The target is Flowering-promoting factor 1-like protein 3, from Mesangiospermae.

Target sequence: MSGVWIFKNGVVRLETPGDCHVSSTTGHRKVLVHVPSKEVITCYANLEKKLYSLGWERYYDDPQLLQYHKRSTIHLISLPIDFNRFKSIHMYDIVVKNRNEFEVRDM

Starting binder sequence: GMSIEEIREAKKEILKEAKNYEEFLIKMLELLDENAEQFSFKEQKELLKLFYDAADEAEKEMEKEEKNQ

In silico complex, binder last:
Amino acid sequence: MSGVWIFKNGVVRLETPGDCHVSSTTGHRKVLVHVPSKEVITCYANLEKKLYSLGWERYYDDPQLLQYHKRSTIHLISLPIDFNRFKSIHMYDIVVKNRNEFEVRDM
Amino acid sequence: GMSIEEIREAKKEILKEAKNYEEFLIKMLELLDENAEQFSFKEQKELLKLFYDAADEAEKEMEKEEKNQ
């Protein structure tokens, strides 16, 4: 892994070793946490692994979206393909659709 | 169940009732979750876009208010 994805103020971005430019300009930082493992979700690759383990599969409908669906339910997860646009609304959507598996925490 | 138009009206009610951004987001997403059985994936995609856009607008309004303090 060449970098670490960080959630700040509902935004997750790639931080590389030695990148000191990440600034926190607000006090409203939110992070998505996978509750069973206690891991902070830092990137889409990390999120996808957790979603796959919960039975979600990729849904291919729109190249500008990152989408998942689950055979056992009727729900759709639909995220912006650009990780810089991943915000707290998307985190809460993941929580609602995966009760007890994720939560949103303040940093 | 609720039609898309009824959901749009419910969004307006939730926007008035919510005390903060987090409550607004959760109530909107719970509304979709409670009614998801009535909607195809295409419709769910459209409703999610509606909710995400509304959240983005709310975030912009909150940022303007914080800067004016």

All structures and binding outcomes here are predictions from a modeled interface, not measurements.

The first candidate puts Y21T, L29H and Y52S into the starting binder and is predicted to bind far worse. No reliable pose emerges, so only the old contacts offer clues. Binder Tyr21 only grazes the target, but Leu29 lies against target Ile89, Tyr92 and Asp93, while binder Tyr52 meets Ile89 and His90 and hydrogen-bonds to Asp93 and the Ser78 backbone. Losing either Leu29 or Tyr52 could be costly.

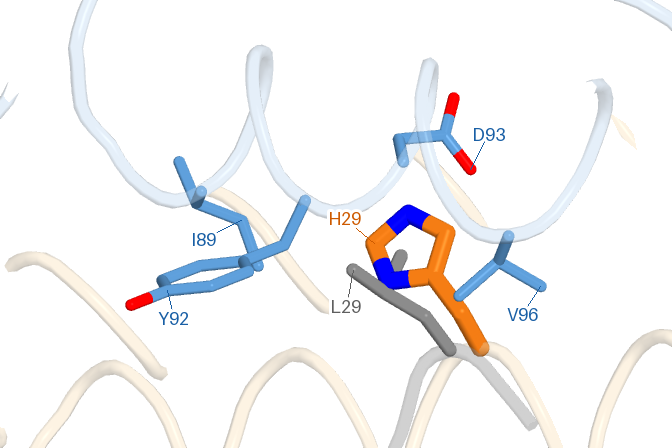
L29H is overlaid on the earlier pose, with the old side chain gray, the new one orange, and target Ile89, Tyr92, Asp93 and Val96 blue. Here and below, any dashes link polar atoms that lie close in one sampled model; some don't hold up in repeat predictions, and the text doesn't count them.

With L29Q and E59L, the binder comes out far behind in the prediction. Again it cannot be placed with confidence. Binder Glu59 only brushes target Ser88, so the likelier cause is the polar amide replacing leucine beside target Ile89 and Tyr92. The starting design remains the current lead.

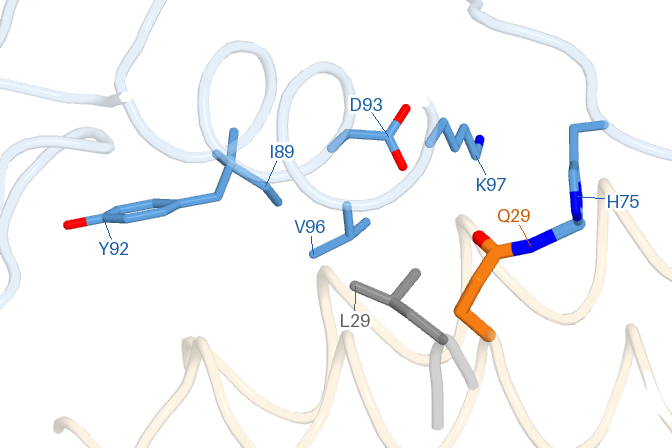
L29Q is shown with target Ile89, Tyr92, Asp93 and Val96.

Combining F41Y, F51L and Y52W increases predicted affinity. Binder Tyr41 keeps the ring's contacts with target Tyr59, His69 and Ile74, adding Leu76 and a hydrogen bond to His69. Binder Leu51 reaches target Ile89, where phenylalanine had no lasting contact. Binder Trp52 gives up tyrosine's hydrogen bonds but covers target Leu65 as well as Ile89 and His90. Any of these may contribute, and all three mutations pass into the current lead.

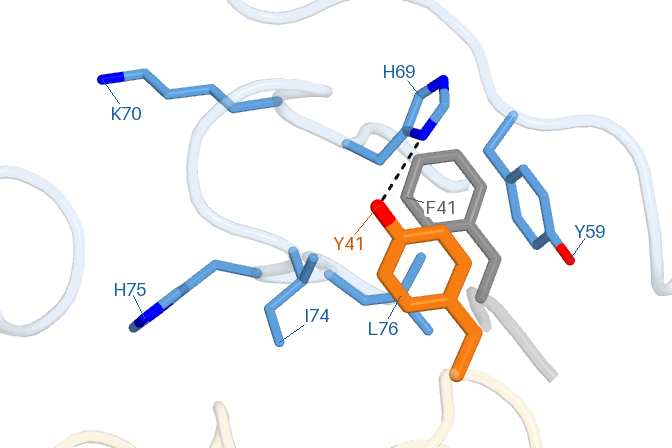
F41Y is shown among target Tyr59, His69, Ile74 and Leu76.

The pair I26T and L29F is predicted to destabilize the complex greatly. Binder Phe29 adds target Ile89 and Val96 to leucine's contacts, but the smaller, more polar Thr26 loses hold of target Tyr92. Uncovering that ring, or crowding the site with phenylalanine, may outweigh the extra contact.

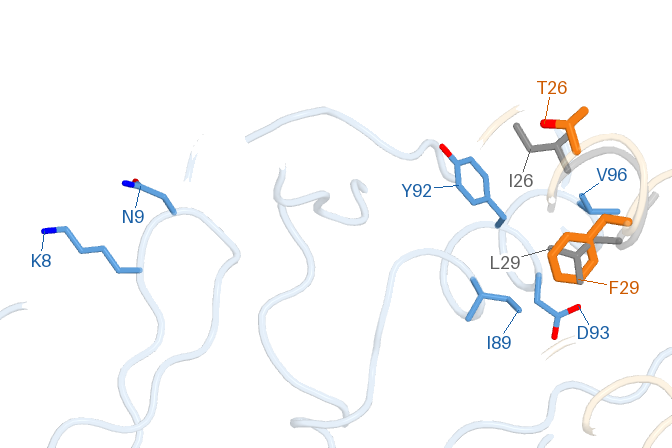
L29F and I26T appear with target Ile89, Tyr92, Asp93 and Val96.

A candidate carrying I26L and E37V is predicted to bind about as well as the current lead, and is not adopted. Leucine at binder position 26 rests on target Tyr92 as isoleucine does, and position 37 only skims target Thr73 before and after.

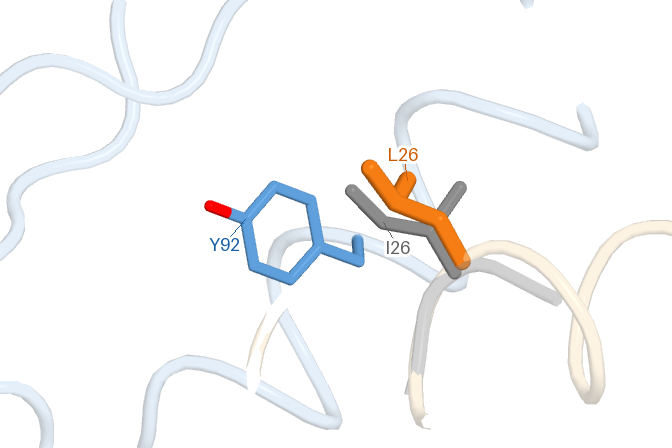
I26L is shown beside target Tyr92, with the old binder overlaid on the new pose.

Together, E13I and D33H come out ahead in the prediction and join the current lead. Binder position 13 has no steady target contact in either form. At position 33, histidine gives up aspartate's hydrogen bond to target His75 and lies against His75, Val96 and Lys97. The ring's broader contact plausibly explains the gain, though the two mutations are not separated.

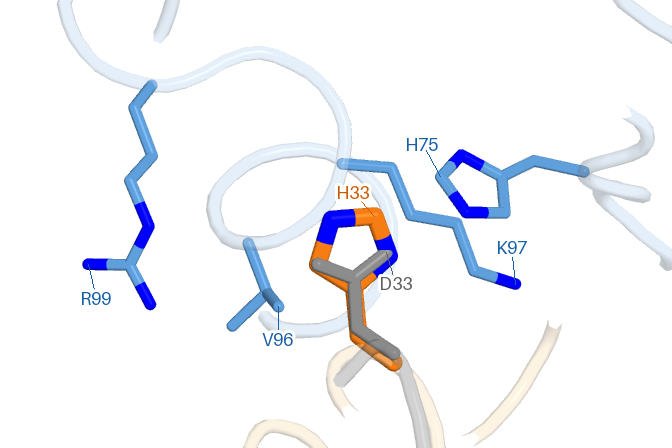
D33H is shown with target His75, Val96, Lys97 and Arg99.

With E22W and L25H, predicted affinity decreases sharply. Binder Trp22 keeps glutamate's contact with target Tyr92 and adds Lys30 and Ser88. However, binder His25 touches only target Ile89, whereas leucine spans Ile89 and Tyr92, and binder Leu51 loses Ile89. A polar ring may be a poor substitute on this nonpolar patch.

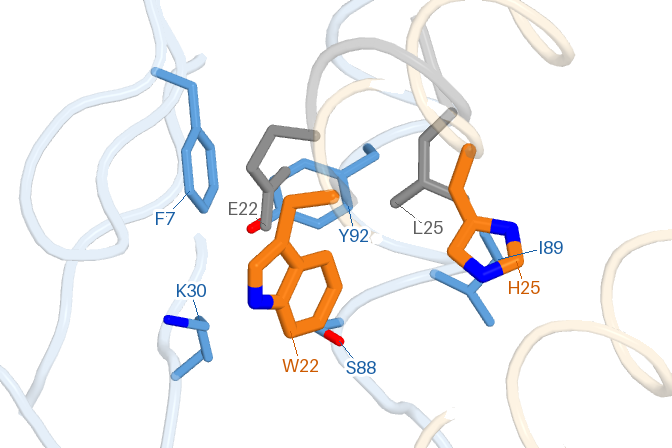
E22W and L25H appear with target Lys30, Ser88, Ile89 and Tyr92.

The mutations L29K, A55E and E66Q give a candidate predicted to bind far worse. Its pose is too uncertain to read. In the current lead, binder Leu29 sits on target Tyr92 and Asp93, binder Ala55 grazes Ile89, and binder Glu66 has no stable partner. Burying new charge probably costs more than lysine could recover from target Asp93.

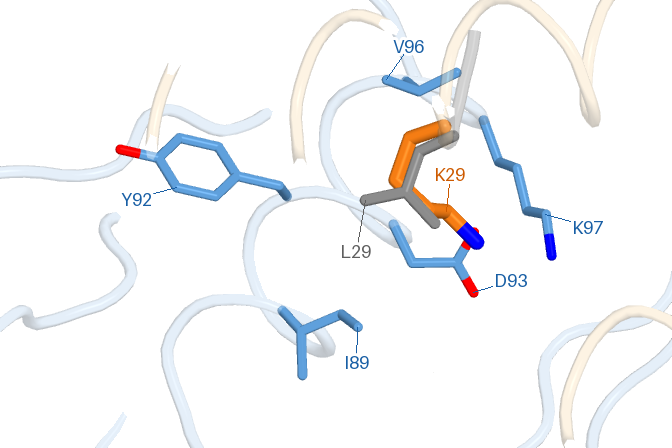
L29K is overlaid on the earlier pose near target Ile89, Tyr92, Asp93 and Lys97.

Introducing L29I, L51V and A55V is predicted to destabilize the complex. Binder Ile29 trades target Tyr92 for Ile89 and Val96, binder Val51 retains Ile89, and Val55 makes no lasting contact. The pose shifts, and binder Lys49 loses its salt bridge to target Asp62. All three new side chains branch near the backbone, which may suit these helices less well in combination.

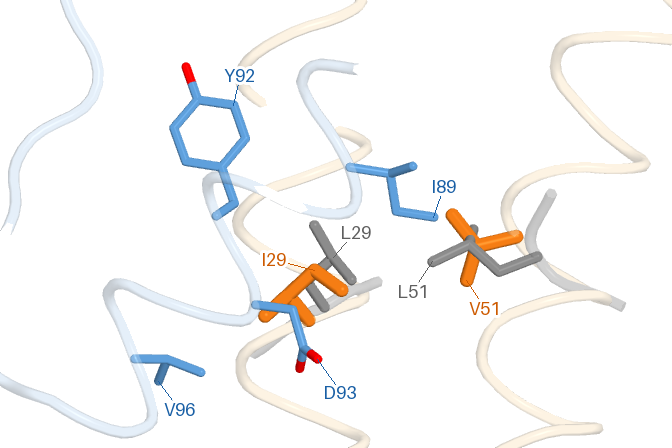
L29I and L51V appear with target Ile89, Tyr92, Asp93 and Val96, the old binder overlaid on the new pose.

The candidate with Y41W and D56M falls far behind in the prediction. Binder Trp41 hydrogen-bonds to the backbone of target Ile74 instead of to His69, and Met56 cannot keep aspartate's salt bridge to target Lys87. The pose also moves. Either the bulkier ring or the lost charge pair could be responsible.

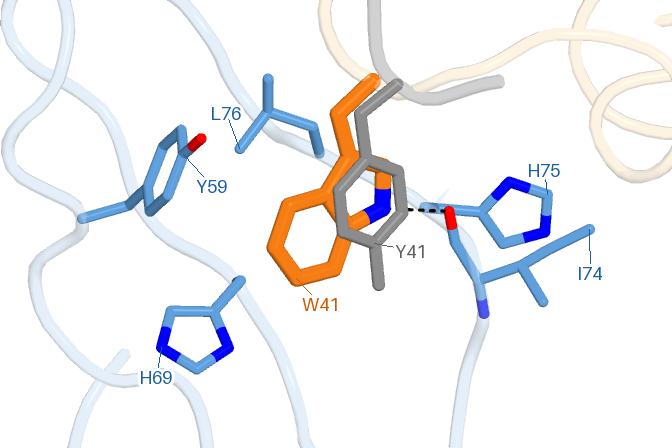
Y41W is shown with target Tyr59, His69, Ile74 and Leu76, the old binder overlaid on the new pose.

Pairing E37T with Y41F decreases predicted affinity. Binder position 37 touches target Ile74 either way. Binder Phe41 keeps the ring's packing and adds target His75, but lacks the hydroxyl that bonds to His69, suggesting that this hydrogen bond matters.

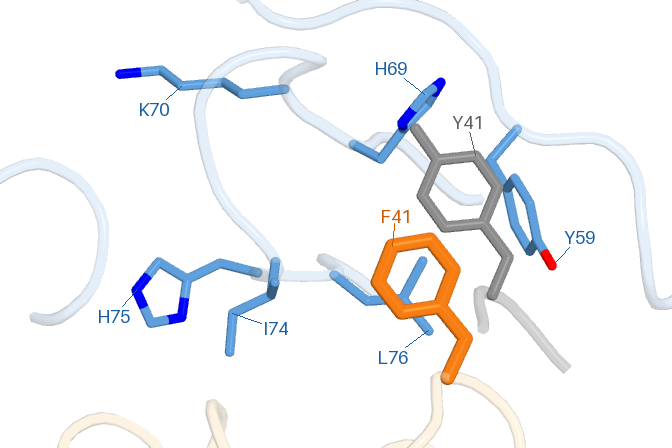
Y41F is shown among target Tyr59, His69, Ile74, His75 and Leu76.

Next, H33E, Y41V and E66N are predicted to destabilize the complex severely. Binder Glu33 preserves histidine's contacts and hydrogen-bonds to target His75, while binder position 66 stays out of steady contact. Binder Val41, however, reaches only target Tyr59, abandoning His69, Ile74 and Leu76, and binder Gln44 loses its hydrogen bond to the Leu76 backbone. Valine appears too short for this site.

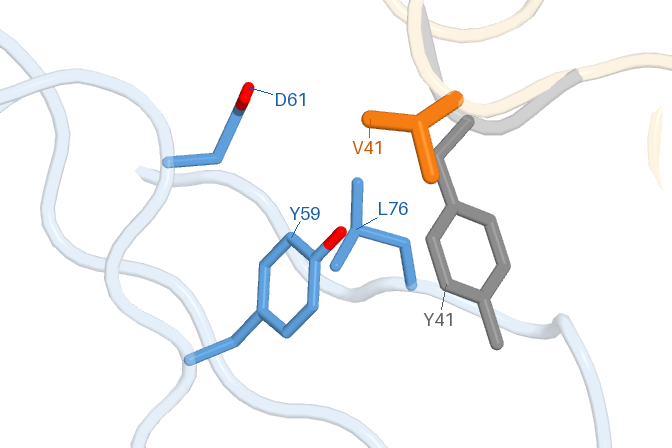
Y41V is shown with target Tyr59, Asp61 and Leu76, the old binder overlaid on the new pose.

A candidate bearing L29F and A36I is predicted to bind worse. Binder Phe29 gains target Ile89, and binder Ile36 presses on His75, which alanine only brushes. Meanwhile binder Glu30, His33 and Glu37 lose target Val96, His75 and Ile74, respectively. The added bulk may displace neighbors along the second helix.

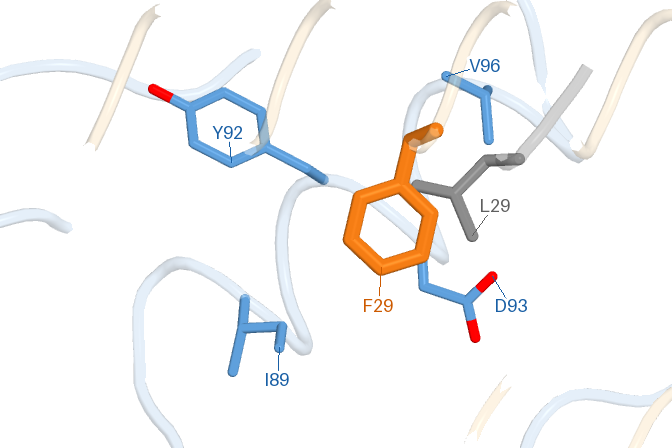
L29F is shown with target Ile89, Tyr92, Asp93 and Val96.

With N20T, L48M and L50W, the binder comes out far ahead in the prediction and becomes the current lead. Binder positions 20, in a loop, and 50, in the third helix, have no steady target contact before or after. Met48 exchanges leucine's packing against target Ser78 for glancing contact with Ser78, Asp93 and Lys97. Elsewhere, binder Leu25 gains target Ser88 and binder Trp52 gains Pro80, while binder Tyr41 loses Ile74. These small changes do not explain so large a gain.

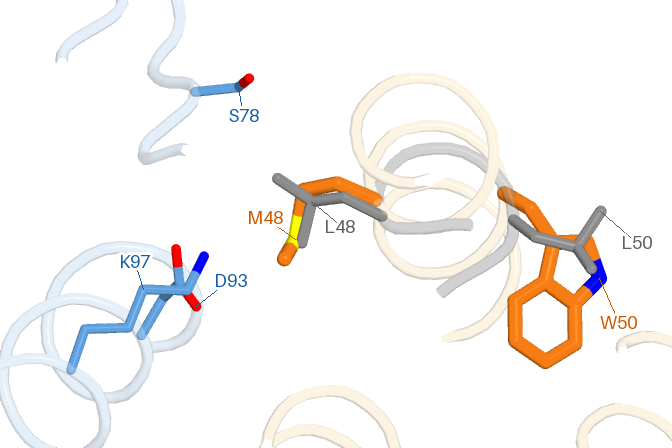
L48M and L50W appear with target Ser78, Asp93 and Lys97.

Adding K11H and L29V leaves predicted affinity essentially unchanged, and neither is kept. Binder position 11 stays off the interface. Binder Val29 holds target Tyr92 and Asp93 and swaps Ile89 for Val96, while hydrogen bonds gained elsewhere may offset lost salt bridges. A smaller aliphatic residue seems tolerable here.

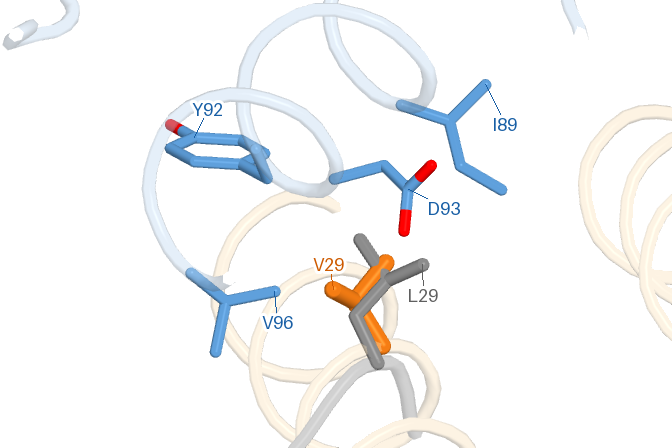
L29V is shown with target Ile89, Tyr92, Asp93 and Val96.

The mutations E34D, A54E and E57K come out about level in the prediction, so the current lead stands. None of these binder positions engages the target steadily before or after, which probably explains why even changes of charge matter little.

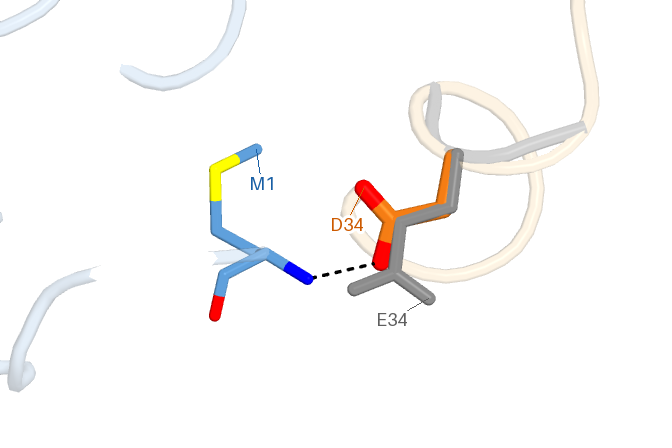
E34D is shown with target Met1, the old binder overlaid on the new pose.

The best design overall carries E13I, N20T, D33H, F41Y, L48M, L50W, F51L and Y52W. It is predicted to bind far better than the start, with a confidently modeled interface.

Final binder sequence: GMSIEEIREAKKIILKEAKTYEEFLIKMLELLHENAEQFSYKEQKELMKWLWDAADEAEKEMEKEEKNQ

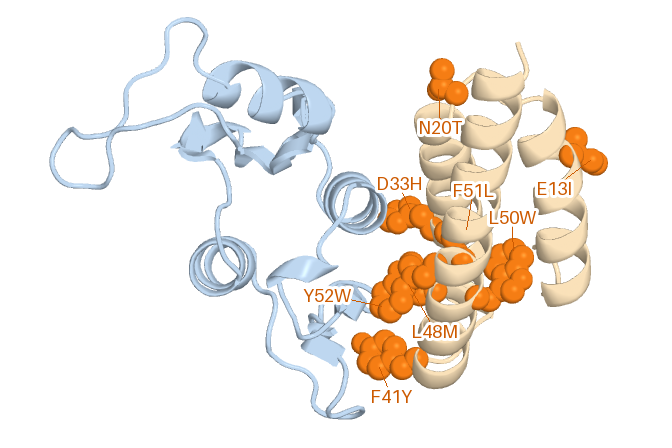
The final complex shows the target in pale blue and the binder in pale orange, with side chains that differ from the start as orange spheres.

The predictions favor a binder whose second helix covers target Ile89 and Tyr92 with moderately sized aliphatic side chains: leucine at 25, isoleucine or leucine at 26, and leucine or valine at 29. Further along, binder His33 suits target His75, Val96 and Lys97.

On the binder's third helix, they favor tyrosine at 41, packed against target Tyr59 and Leu76 and hydrogen-bonded to His69. Binder Leu51 and Trp52 cover target Ile89, with the tryptophan extending to Leu65, Pro80 and His90. Around these anchors, binder Gln44 bonds to the target backbone, and salt bridges join binder Lys45 and Lys49 to the target's Asp61–Asp62 loop, and binder Glu22, Glu30 and Asp56 to target Lys30, Arg99 and Lys87, respectively. Binder Thr20, Met48 and Trp50 are worth keeping as a set, though their individual roles are unresolved.

Because the mutations come in groups, the cautions are inferences. The predictions argue against polar or charged residues at binder positions 25, 26 and 29, phenylalanine at 29, and replacements for Tyr41 that shrink it, enlarge it or remove its hydroxyl.